Interviewer: Which surface does the binder cover? The target is a secretion system C-terminal sorting domain-containing protein from unclassified Elusimicrobiota, possibly just one domain of it, and the binder is a 63-residue minibinder.

Target: MSRPSVVRAASVSAVPAAADPGFSLGEVYCFPNPAKRTNPTFHIETGLADKVELRLYNTAGDIVHEKILAGQPQLIDDGQGPQYAYEYPWNVGNVGSGVYIFSMTARRGDKTLKKTGRCAVIK

Starting binder: MTPREFVRLLREMDRMVREIEKRGGVTAADDRRIDRFFAVLQEFGRDRPPLRDYQEFVREYLQ

Backbone model:
């Protein structure tokens, strides 16, 4: 499965909180990828989660960043039709150029969704 | 692909990205090579458990 990497056009819609987007794994990626002298943004399609954990590792296995996302996802149309997503811009100011492994774990009730991938940063 | 090969490829790509930075710019050839690395690495992840224990995975490989 490929993902948008360099350029992405998207729209964000205000959606009433009463809609339940469900809880299932869609696309999980960062953009731009590679991030060339810019911060990448993680795009995480899980529907509504109680929490979404994002962990970033360098190739040696060290954790270089952790983030917990919560609350309502946004309704975003990235050219593939509207989808609920959590988006998180990762500030890469304290890491060097390299390849980073991301691990996303989302939980809602007793269900868990997981996805891993890679993000390249070129400064 | 084996876990050892996966880590080796990750480290090779990591080195390539740093070499690109040292040169001061990303060429179209660099972009294509990066895309090929991502495609190979993504194939590993399709058939493997989630990497929530990536630190243990790497430590096991290096032991």
């Amino acid at each position: 499965m490929s993902r948008p990497s360099v350029v992405r056009a998207a729209s964000v819609s205000a959606v009433p909180a009463a809609a339940d987007p469900g809880f299932s794994l869609g696309e999980v990626y960062c953009f731009p990828n590679p991030a060339k002298r810019t911060n990448p943004t993680f795009h995480i399609e899980t529907g509504l989660a109680d929490k979404v954990e994002l962990r970033l590792y360098n190739t040696a296995g060290d954790i270089v960043h952790e983030k917990i996302l919560a609350g309502q996802p946004q309704l975003i149309d990235d050219g593939q039709g509207p989808q609920y997503a959590y988006e998180y811009p990762w500030n890469v100011g304290n890491v060097g150029s390299g390849v980073y492994i991301f691990s996303m774990t989302a939980r809602r009730g007793d269900k868990t969704l997981k996805k891993t991938g890679r993000c390249a940063v070129i400064k | 692909m084996t876990p050892r090969e996966f880590v080796r490829l990750l480290r090779e790509m990591d080195r390539m990205v740093r070499e690109i930075e040292k040169r001061g710019g990303v060429t179209a050839a660099d972009d294509r090579r990066i895309d090929r690395f991502f495609a190979v690495l993504q194939e590993f992840g399709r058939d493997r458990p989630p990497l929530r224990d990536y630190q243990e995975f790497v430590r096991e490989y290096l032991q």

Designer: Its three helices cover a face of strands, including target Y57, V99, I101, T116, R118 and I122, and the loops around P34 and T59. Nothing here is measured: structures and outcomes alike come from computer prediction.

Interviewer: The starting binder is our parent sequence. Does E21Q leave predicted binding intact?

Designer: No, it impairs it severely. Binder E21, in helix 1, hydrogen-bonds to target S97 and lies against K123. With glutamine, the design has no reliable placement on the target. The contacts don't explain so large an effect from so similar a side chain.

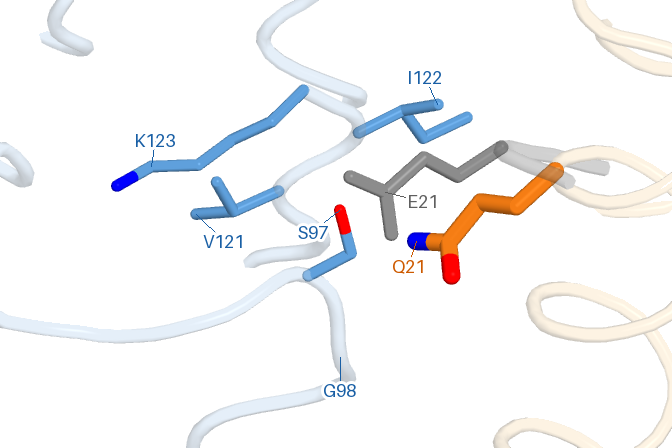
E21Q overlaid on the parent's pose near target S97, I122 and K123, with the old side chain gray, the new one orange and target residues blue. In every panel, a dashed line is a polar contact in that particular model; the description keeps to bonds found in a majority of the models.

Interviewer: Is F38Y a predicted upgrade?

Designer: No, more of a sidegrade. In helix 2, binder F38 rests against target N33 and R118. Tyrosine hydrogen-bonds to N33 and the A120 backbone but leaves R118, so the changes may offset each other. The parent sequence stands.

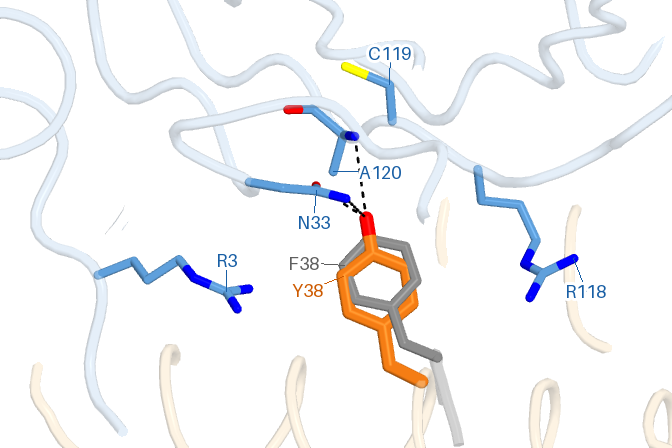
F38Y with target N33, R118 and A120.

Interviewer: E21D, D31E, Q42D and Y54F together: keep or toss, binding-wise?

Designer: Either; predicted binding is about the same, so they aren't carried forward. Binder D21 retains the bond to target S97, E31 retains the salt bridge to K36, and D42 adds one to R118. In helix 3, F54 still meets target Y57, G61 and I101 but lacks the hydroxyl to bond with the T59 backbone. Gains could be masking losses.

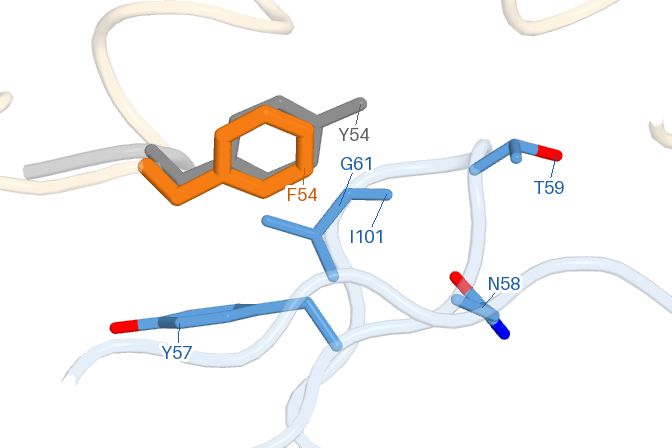
Y54F with target Y57, T59, G61 and I101.

Interviewer: Up, down or flat: how does D14W affect predicted binding?

Designer: Down, sharply. Binder D14, in helix 1, sits against target T59 and hydrogen-bonds to the V99 backbone. The tryptophan design finds no dependable pose, plausibly because a bulky ring cannot replace a short hydrogen-bond acceptor there.

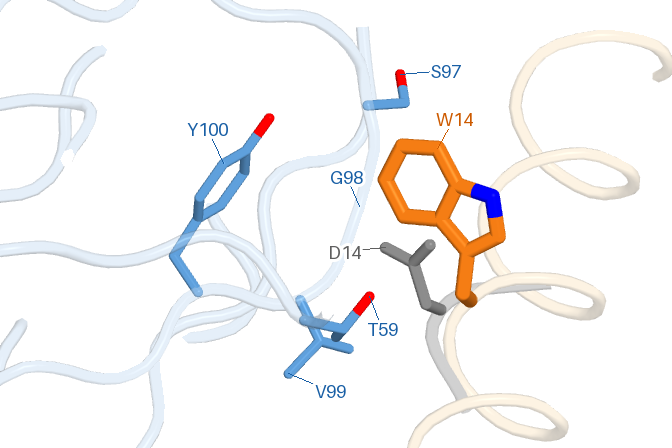
D14W overlaid on the parent's pose near target T59, G98 and V99.

Interviewer: Which direction does predicted affinity move with R11S, D14F, E21Q and F38Y?

Designer: Far downward, and the binder's placement becomes uncertain. Binder R11 only grazes target T59 and A60, and F38Y alone is neutral. E21Q is damaging by itself, and phenylalanine cannot make D14's hydrogen bond, so those are the likelier causes.

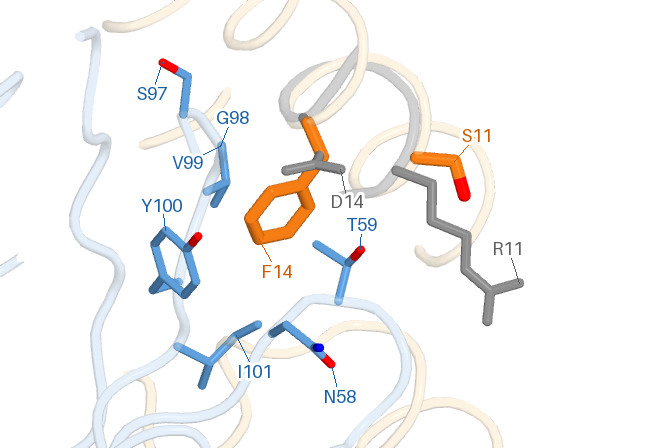
D14F and R11S overlaid on the parent's pose near target T59 and V99.

Interviewer: How does P49L change affinity for the target?

Designer: The prediction is that it raises it. Binder P49, late in helix 2, has no lasting contact, whereas leucine reaches target T116. Its longer nonpolar side chain probably covers more of that strand. This design becomes the parent sequence.

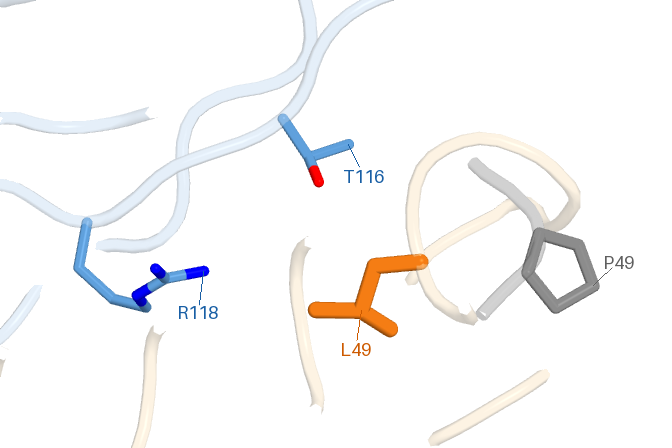
P49L with target T116 and R118, the old binder overlaid on the new pose.

Interviewer: Do L10F, R46V, L49A and P50A leave predicted binding intact?

Designer: No, they impair it heavily, leaving no trustworthy pose. In the parent, binder L10 nestles against target I101 and R118, and L49 against T116, while R46 and P50 only skim the target. Phenylalanine may crowd the first site and alanine fall short of the second, but the effects can't be separated.

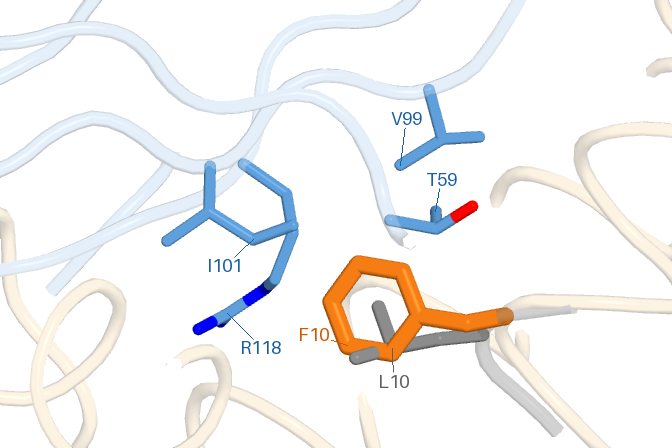
L10F overlaid on the parent's pose near target V99, I101 and R118.

Interviewer: Is the set D14E, V17G, R46I and Y54V a predicted upgrade?

Designer: No, a major downgrade, with no settled pose. Glycine removes the binder side chain that covers target S97, G98 and I122, and tends to loosen helices. Valine removes the ring lying against Y57 and I101, and glutamate lengthens the side chain bonded to V99. R46 is peripheral, but any of the others could be responsible.

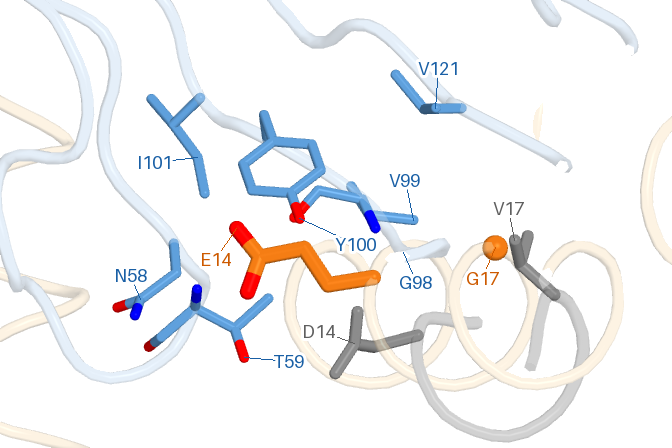
V17G and D14E overlaid on the parent's pose near target T59, G98 and V99.

Interviewer: R32A: keep or toss?

Designer: Either; predicted binding is essentially unaffected. Neither arginine nor alanine at this helix 2 position holds a contact with the target, which probably explains it. The parent sequence keeps R32.

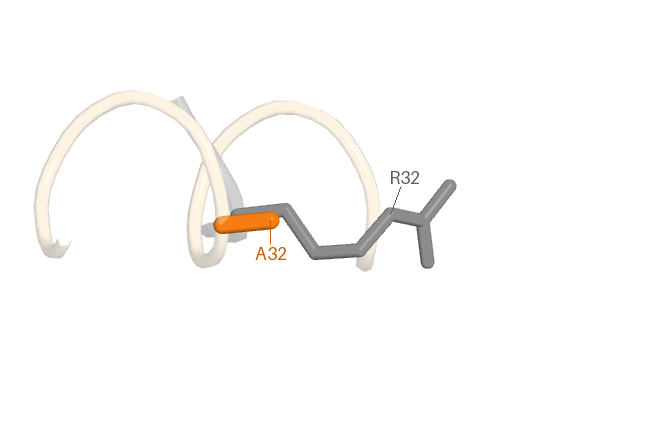
R32A, with no target residue close enough to be drawn.

Interviewer: Up, down or flat for predicted binding with G45D?

Designer: Flat. Binder G45, in helix 2, just brushes target T116 and R118, and aspartate forms a salt bridge with R118. The attraction may only repay the cost of pulling charged groups away from water. The parent sequence is unchanged.

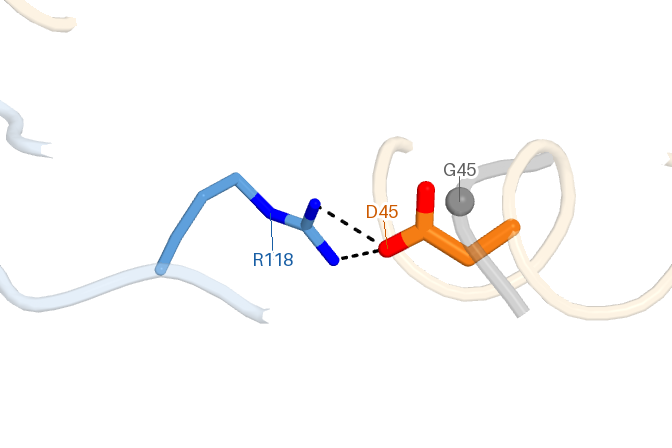
G45D with target R118.

Interviewer: Which way does predicted affinity move with L9V, D31Y, F38N and G45D?

Designer: Upward, giving a new parent sequence. Binder N38 hydrogen-bonds to target R118, where phenylalanine only leaned on it. D45 forms its salt bridge to R118 and now also hydrogen-bonds to T116. Y31 trades the K36 salt bridge for contact with P34, and position 9 stays off the interface. Polar partners around R118 may work together, but no single edit earns the credit, and G45D alone is neutral.

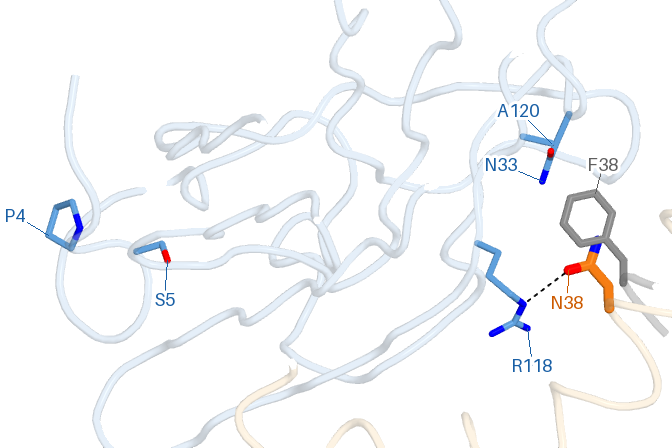
F38N with target N33, R118 and A120.

Interviewer: How does E21A change predicted affinity?

Designer: It probably raises it, and this becomes the parent sequence. Alanine gives up the hydrogen bond to target S97 and only lightly meets S97, I122 and K123, so that bond appears dispensable. A small, helix-favoring residue may sit more comfortably here, though the contacts alone don't explain the gain.

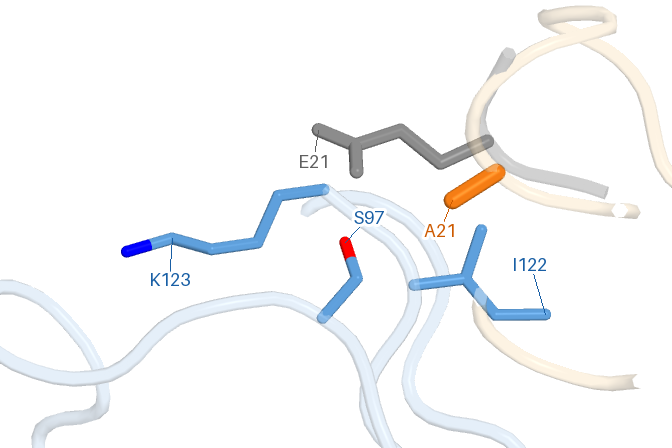
E21A with target S97, I122 and K123.

Interviewer: Does Q55R leave predicted binding intact?

Designer: No, it impairs it. Binder Q55, in helix 3, lies against target Y57 and hydrogen-bonds to the G61 backbone. Arginine touches Y57 and I63 but loses G61. The backbone-involving bonds from binder Y54 to T59 and D45 to T116 also go, suggesting a wider shift.

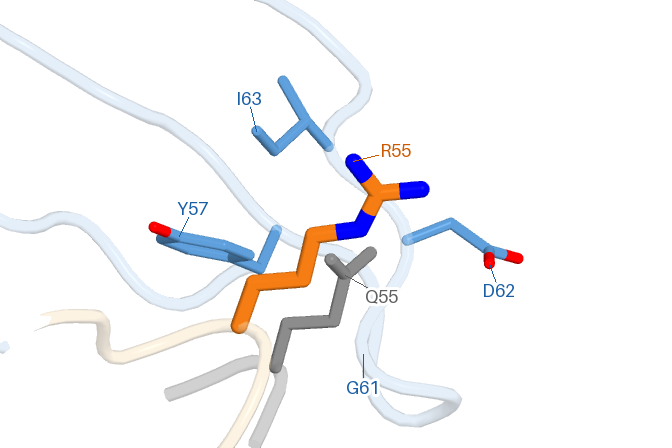
Q55R with target Y57, G61 and I63.

Interviewer: Are D14E, A21M, N38D and L41V a predicted upgrade?

Designer: No, a steep downgrade, and the binder cannot be placed reliably. Binder D14, which now bonds to both target T59 and V99, grows longer, and position 21 regains bulk. N38 and L41, both partners of target R118, change too. Which edit matters most is unresolved.

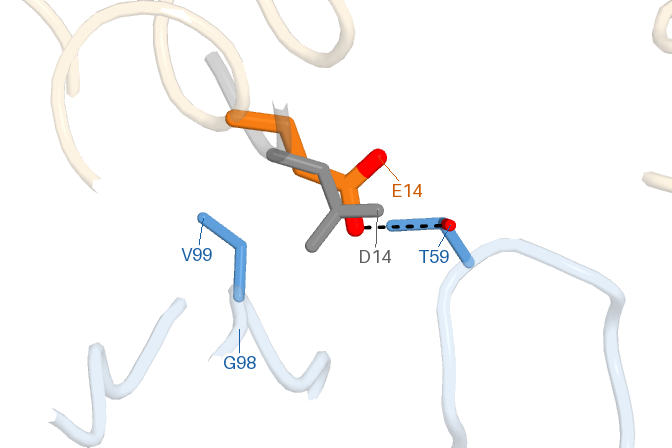
D14E with target T59, G98 and V99.

Interviewer: D14M, A21I, L41N and D45F: keep or toss?

Designer: Toss; predicted binding is far worse, with no credible pose. Methionine and phenylalanine lack the carboxylates that binder D14 offers target T59 and V99, and D45 offers T116 and R118. Position 21 also grows and L41 turns polar, so the blame can't be assigned.

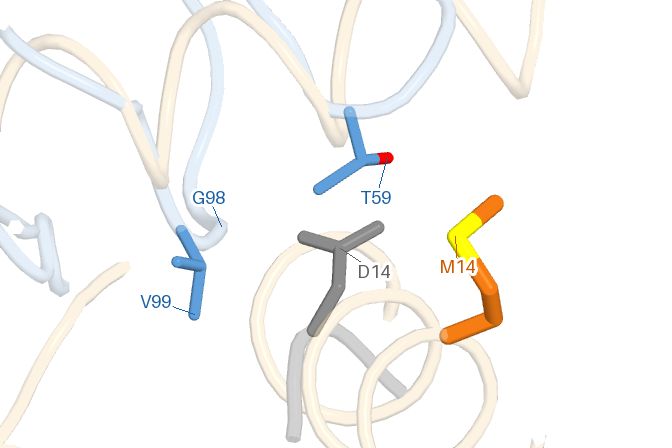
D14M overlaid on the parent's pose near target T59, G98 and V99.

Interviewer: Up, down or flat for predicted binding with D14S?

Designer: Down. Serine still hydrogen-bonds to the target V99 backbone but loses T59, and binder D45 and P50 each give up a contact with T116. Being small and polar seems to preserve the pose, while aspartate's branched end can reach both partners.

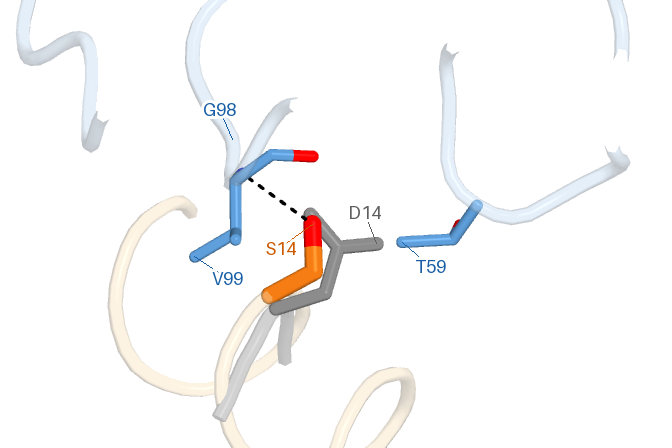
D14S with target T59, G98 and V99.

Interviewer: Which direction does predicted affinity move with Q55V?

Designer: Downward, by a lot. Valine hardly reaches target Y57 and cannot make glutamine's bond to G61. Binder L49 and P50 also come away from T116, and D45 loses its backbone bond there. As with arginine, losing G61 may unsettle this whole side of the interface.

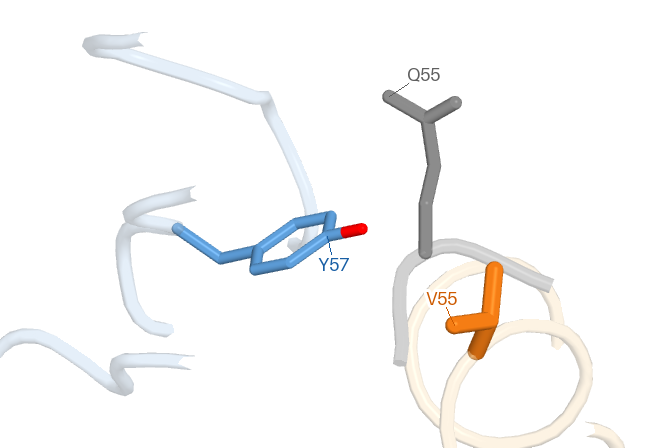
Q55V with target Y57, the old binder overlaid on the new pose.

Interviewer: How does L49I change predicted affinity?

Designer: It probably lowers it. Isoleucine only grazes target T116, which leucine covers. Binder P50 also loses T116, and the bonds from the D45 backbone to T116 and from Y54 to T59 disappear. Branching close to the backbone seems to give the wrong shape despite equal size.

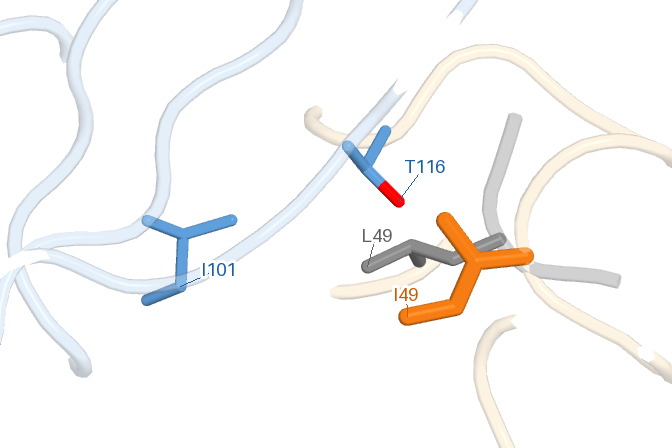
L49I with target I101 and T116.

Interviewer: So which design is best overall?

Designer: The parent sequence that results from E21A, which also carries L9V, D31Y, F38N, G45D and P49L. Its modelled interface is confident, and it is predicted to bind far better than the start.

Final binder: MTPREFVRVLREMDRMVREIAKRGGVTAADYRRIDRFNAVLQEFDRDRLPLRDYQEFVREYLQ

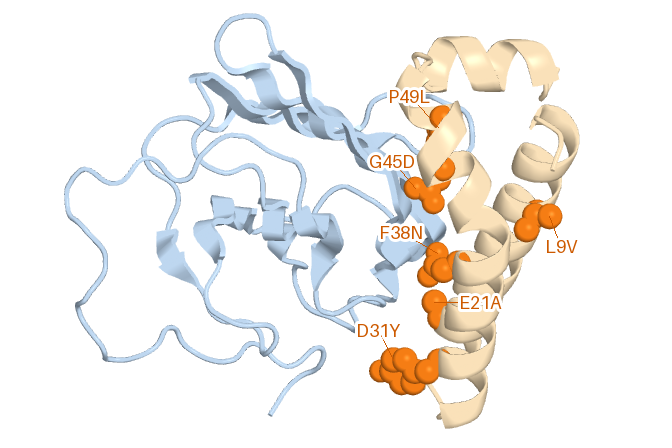
The final complex, with the target pale blue, the binder pale orange and side chains that differ from the start as orange spheres.

Interviewer: What does this target want from a binder?

Designer: The predictions favor nonpolar binder residues L10, M13 and V17 over target V99, I101 and I122, with Y31 and I34 against P34 and the ring of Y54 against Y57. Most of that rests on contacts, without single edits to confirm it. Around target R118 and T116, they favor N38, L41 and D45 as a group.

The clearest preferences are aspartate at binder position 14 for target T59 and V99, glutamine at 55 for the G61 backbone, leucine at 49 for T116, and alanine at 21. They argue against bulk or serine at 14, glutamine at 21, isoleucine at 49, and valine or arginine at 55. An added hydrogen bond or salt bridge is not enough by itself to improve predicted binding.